Side-chain replacements in a minibinder against a ribosomal subunit interface protein

The target is a ribosomal subunit interface protein from an unclassified Oleiphilus, possibly one domain of it.

Target sequence: MLYLNVNEKVLAYWERTIDLYYNIHLGSLVDDIESVNLFIDKQTSVQDTVYRCELDVIPANGQKISIALELENCGAAIEQIFAKARRSMLRRIRGINEPKTVAQTG

Starting minibinder, 76 residues: SAEVASVSRYNGRIRILIKVGDNYLVVYVFDNISRAAIDKKIRKVERKIRAGKESPDWMEALRLAYEELKKIRDAL

Every structure and effect reported here comes from a prediction model, not from measurement.

The first mutant was D31M+L62A. Binder loop residue D31 had no stable contact, while L62, in helix 2, lay against target M1. The pair was predicted to be deleterious, and the starting design remained the running best. Neither new residue engaged the target, and contacts with its L2, L11 and Y22 were lost elsewhere. Alanine was probably too short to cover M1.

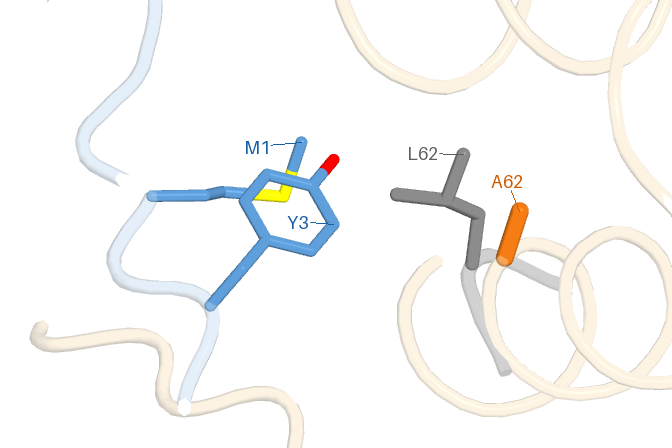
L62A beside target M1 and Y3, with the old side chain gray, the new one orange and target residues blue. Throughout, dashed lines are the polar contacts of just the one model drawn; a bond that most other predictions lack is treated as absent in the text.

In Y24L+D31N+K44H+V45A, binder Y24, on strand 3, had paired with the backbone of target L4 and touched L4, V6, E8 and L11. In helix 1, K44 had hydrogen-bonded to the target backbone at I33 and E34, and V45 had grazed M1. D31 was free. The mutant ranked far worse and was dropped. The binder shifted, with L24 pairing with target V6 instead and R15 losing its salt bridge to target D19. The smaller leucine may have failed to hold the strands in register.

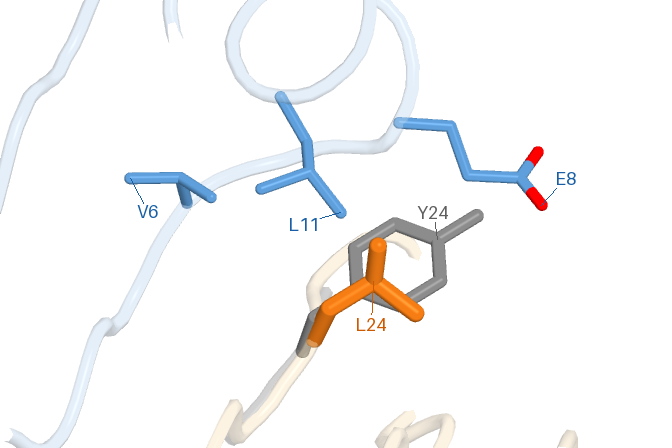
Y24L with target V6, E8 and L11, the old binder superimposed on the new pose.

R15H+L17R+L62Y changed two residues on binder strand 2 and one in helix 2. R15 had formed salt bridges with target E15 and D19, L17 had touched L11, and L62 had covered M1. Predicted binding was far weaker, and the mutant was discarded. No reliable complex emerged. Removing a positive charge from an acidic patch and placing one against a leucine were both plausible causes.

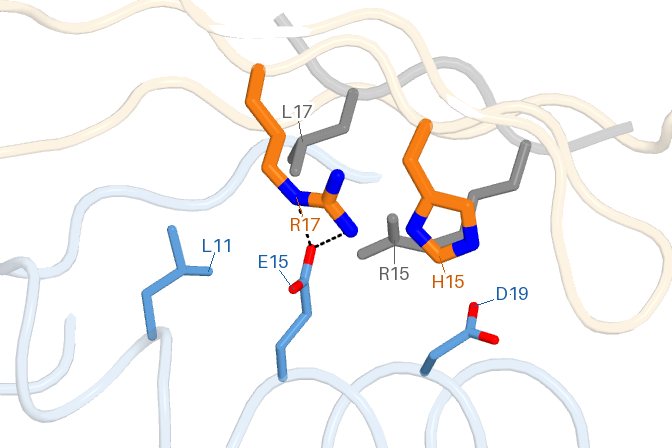
R15H and L17R with target L11, E15 and D19.

Y10R+E60A replaced residues in binder strand 1 and helix 2, neither in steady contact with the target. It was computed to be favorable and became the running best. The new residues made no steady contacts either, so the contacts did not explain the gain.

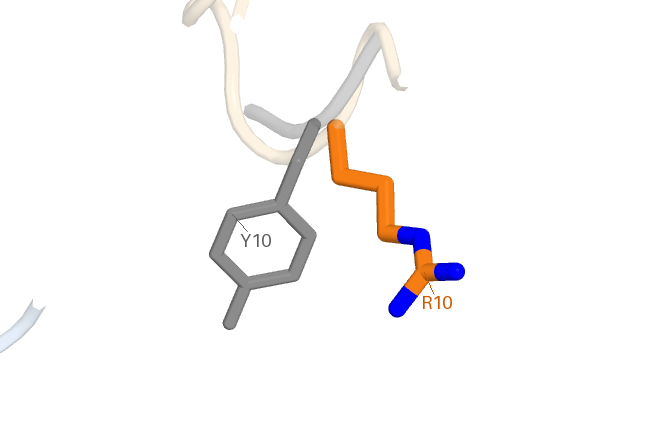
Y10R, with no target residue near enough to be drawn.

Next came K19M+N23R+Y28H. On binder strand 2, K19 had brushed target E8. On strand 3, N23 had touched N5, and Y28 had rested on L2, D19 and Y22 while hydrogen-bonding to D19. The set was predicted to be neutral and was not kept. M19 was free and R23 still touched target N5. H28 lost L2 but retained Y22 and the hydrogen bond, suggesting that a smaller ring could do much of the job.

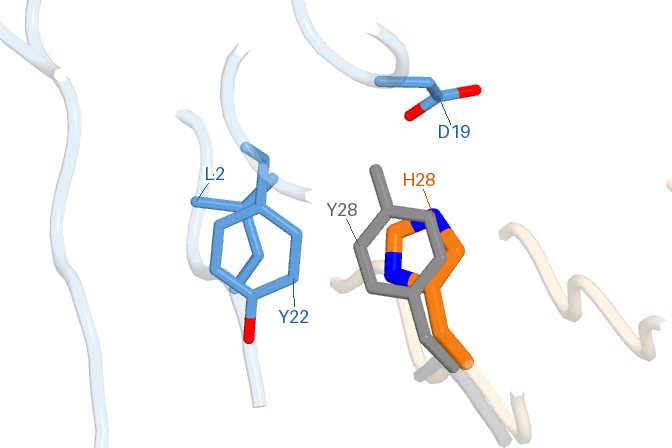
Y28H with target L2, D19 and Y22.

In R13L+E54D+W58R, binder R13, on strand 2, had only skimmed target N23. Loop residue E54 had hydrogen-bonded to target Y3, and W58, in helix 2, had lain against the same tyrosine. This mutant was a better predicted binder and became the running best. L13 remained marginal and D54 let go of Y3, but R58 kept its Y3 contact and added a hydrogen bond to target N37. Arginine's long, flat-tipped side chain can do both, which may explain the gain.

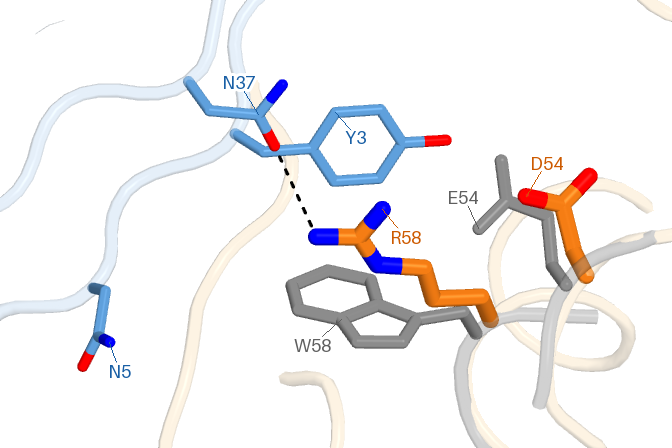
W58R and E54D with target Y3, N5 and N37.

Y28F+D54E+L69A removed the hydroxyl through which binder Y28 bonded to target D19, and changed two residues without target contacts, D54 and helix 2's L69. It ranked far worse and was set aside. The model could not place the binder with confidence. The lost hydrogen bond was one candidate cause, and another was that shortening L69 loosened the binder's own fold.

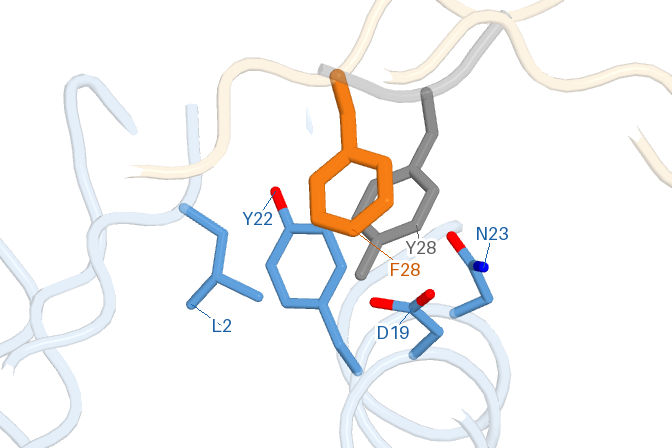
Y28F with target L2, D19, Y22 and N23.

R15Y+L25F+R47P involved binder R15, paired with target E15 and D19; L25, on strand 3 against M1 and Y3; and R47, in helix 1, salt-bridged to E34. It was computed to be strongly unfavorable and was rejected. Again there was no dependable pose. The mutant gave up salt bridges at two sites, added bulk to the strand and put proline in a helix, so no single cause could be assigned.

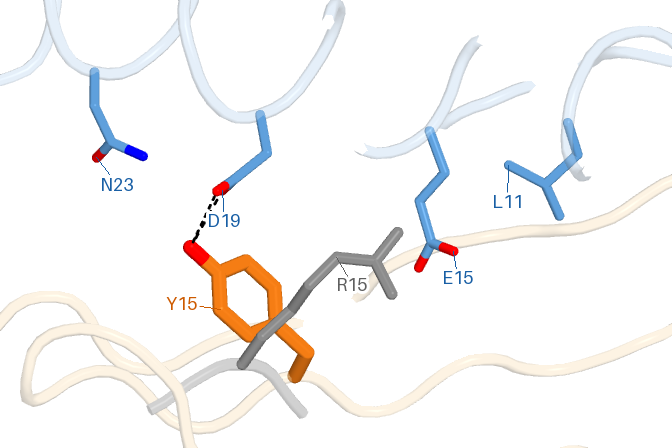
R15Y with target L11, E15, D19 and N23.

Y28F+A37D revisited binder Y28 and its bond to target D19, this time alongside a helix 1 residue that made no contact. Predicted binding was about unchanged, and the running best stood. F28 still touched target D19, Y22 and N23, and the binder's D37 stayed free. The hydroxyl thus appeared dispensable. Since the starting design already had E54, suspicion for the failure of Y28F+D54E+L69A moved toward L69A.

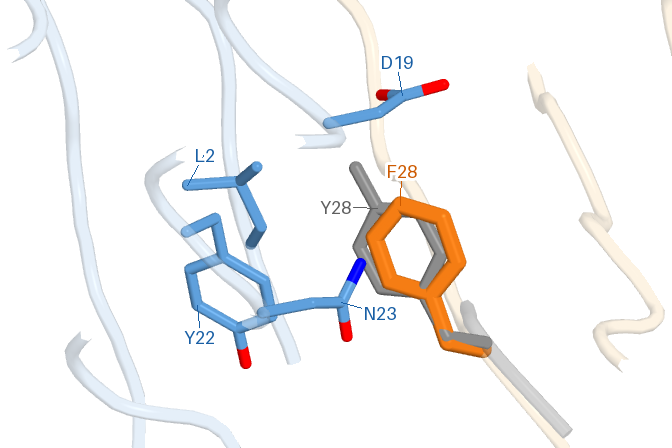
Y28F against target L2, D19, Y22 and N23.

In L17M+R47P+K48R, binder L17 had been only lightly touching target L11. R47 and K48, in helix 1, had both formed salt bridges with E34, and K48 had also touched M1. The mutant was a poorer predicted binder and was not retained. M17 reached target L11 and E15, but neither P47 nor R48 bridged to E34, and binder K44 lost it too. Proline, which lacks a backbone NH, may have distorted the helix.

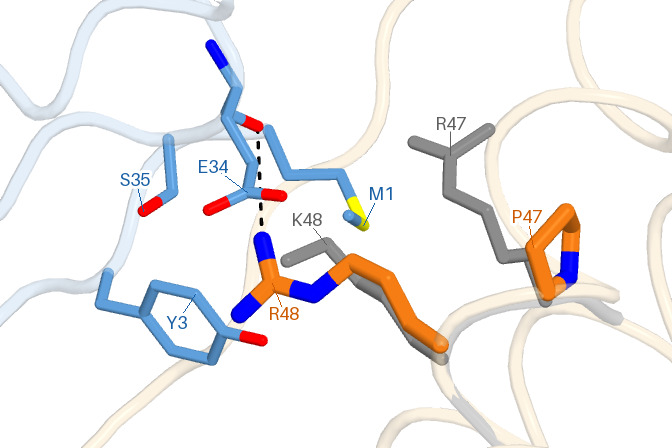
K48R and R47P with target M1, Y3, E34 and S35.

K19R+N23G+K48A+D54E altered binder K19, now salt-bridged to target E8; N23, against N5; K48, against M1 and E34; and the unengaged D54. It was predicted to be beneficial and became the running best. R19 made no steady contact, and the other three only grazed the target. Elsewhere, binder V26 gained contact with target L2, and K44 traded its backbone hydrogen bond at E34 for one at V30. Smaller residues at 23 and 48 may have let the strands settle together, and the two lost salt bridges seemed expendable.

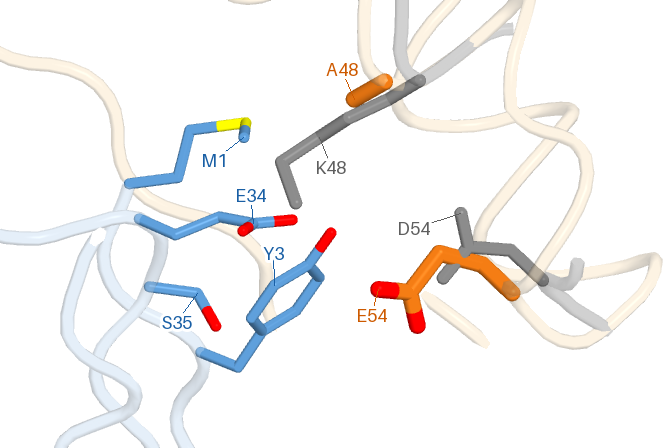
K48A and D54E with target M1, Y3, E34 and S35.

K40I+L62V replaced binder K40, in helix 1 and salt-bridged to target D31, and L62, against M1. It ranked worse, leaving the running best in place. V62 still reached M1, whereas I40 made no stable contact. Losing the charge pair was the likelier cause, though valine may also have fitted less well.

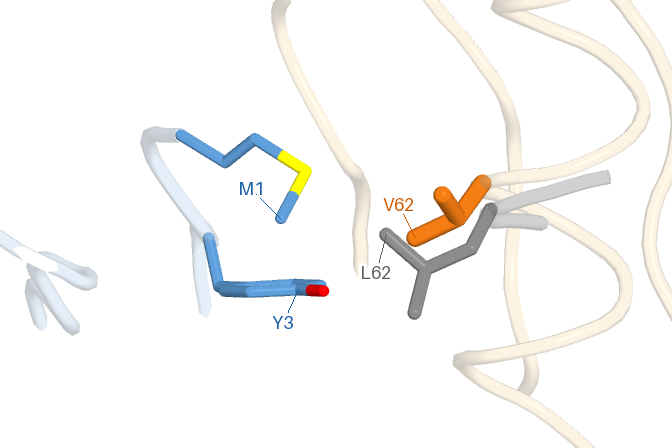
L62V with target M1 and Y3.

In R10Q+R15K+E54P, binder R10 had come to lie against target R16, a like charge. R15 had bridged to E15 and D19, and E54 had grazed Y3. The combination was predicted to be neutral and was not adopted. Q10 largely withdrew from R16 and P54 was free, while K15 kept both salt bridges. Position 15 seemed to need a positive charge more than arginine itself.

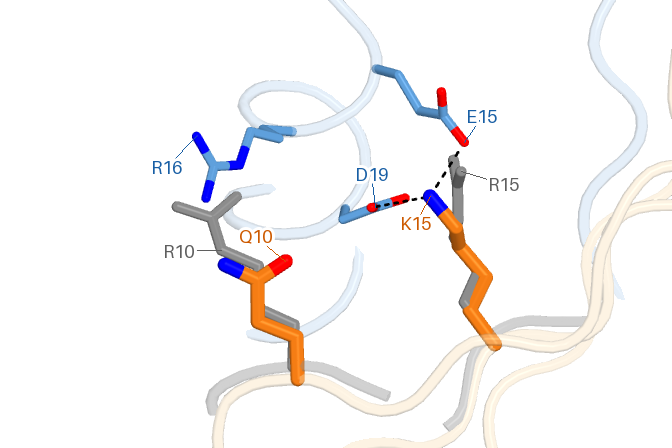
R15K and R10Q with target E15, R16 and D19.

Y24M+R58W changed binder Y24, lying on target L4, V6 and L11, and R58, which touched Y3 and bonded to N37. Predicted binding was much weaker, and the mutant was dropped. M24 kept the backbone pairing but lost target V6, and W58 kept Y3 but lost N37. Methionine probably filled the hydrophobic patch less well than tyrosine, although the reversal at 58 could share the blame.

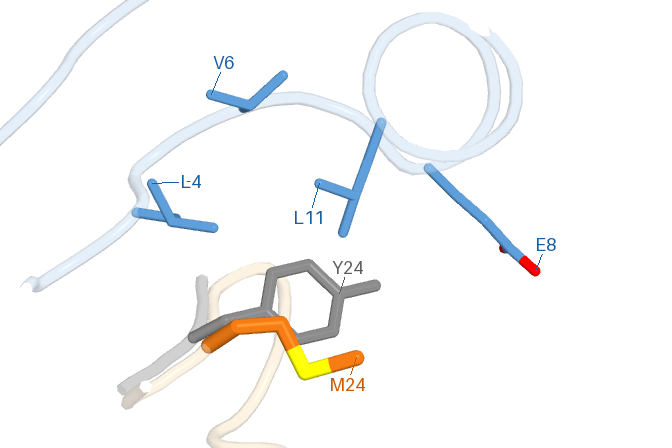
Y24M with target L4, V6, E8 and L11.

Y24W+V26H+L62Y enlarged binder Y24, on that same patch; V26, which paired with the backbone of target L2 and touched L2 and L4; and L62, beside M1. It was a far poorer predicted binder and was discarded. No trustworthy arrangement was found. The larger rings may have crowded the paired strands, and polar histidine was an unlikely match for two leucines.

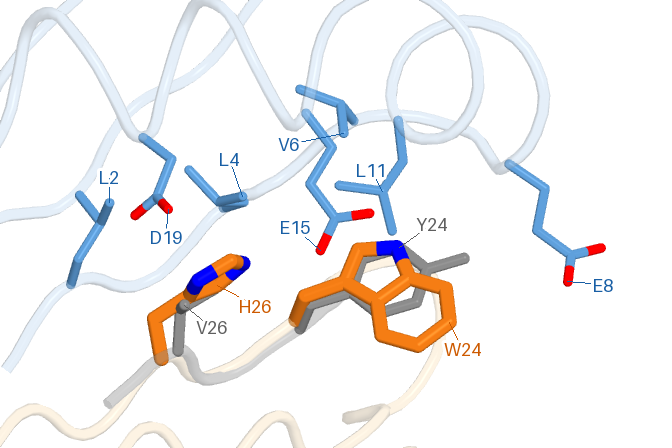
Y24W and V26H with target L2, L4, V6, E8, L11, E15 and D19.

L25Y+Y28F changed binder L25, against target M1 and Y3, and Y28, against L2, D19, Y22 and N23. It was computed to be highly unfavorable and was not kept. Its pose was uncertain. Because Y28F had been tolerated with A37D, L25Y was the likelier cause. As with L25F, an aromatic ring may have been too bulky here.

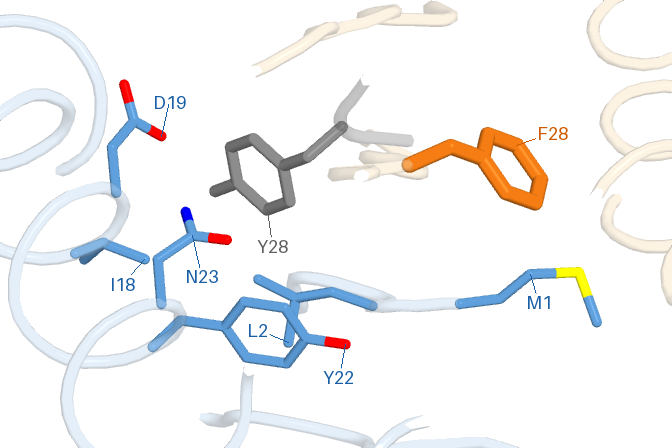
Y28F with target M1, L2, I18, D19, Y22 and N23, the mutant superimposed on the earlier design's pose.

The best design overall carried Y10R+R13L+K19R+N23G+K48A+W58R+E60A, with position 54 back at glutamate. It ranked far better than the start and had a confidently predicted interface.

Final sequence: SAEVASVSRRNGLIRILIRVGDGYLVVYVFDNISRAAIDKKIRKVERAIRAGKESPDRMAALRLAYEELKKIRDAL

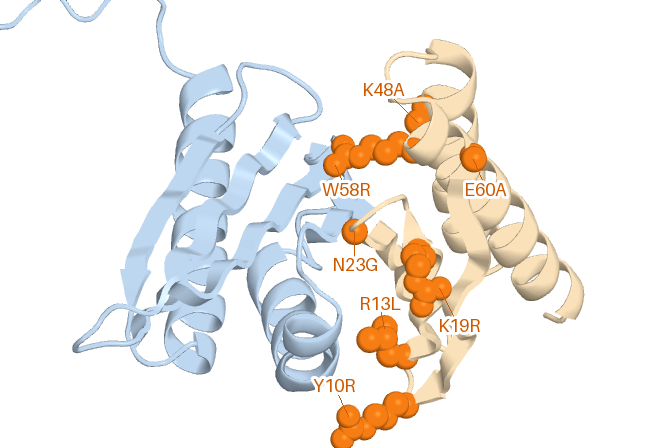
The final complex, with the target pale blue, the binder pale orange and side chains that differ from the start as orange spheres.

For this target, the predictions favor a binder strand that pairs with the backbone of target L2 and L4. Along it, they favor tyrosine at binder position 24 over target L4, V6 and L11, compact hydrophobic residues at 25 and 26, and a ring at 28 against Y22, whether tyrosine, phenylalanine or histidine. Around it, they favor arginine or lysine at 15 for target E15 and D19, lysine at 40 for D31 and at 44 for the backbone near I33, arginine at 58 for Y3 and N37, and leucine at 62 for M1. Positions 23 and 48 can be small, and 54 tolerated several residues.

The predictions disfavor mutants that replace binder Y24, put rings at 25, 26 or 62, remove the charge at 15 or 40, place proline at 47 or trim L69. Since replacements always came in groups, each of these preferences remains an inference.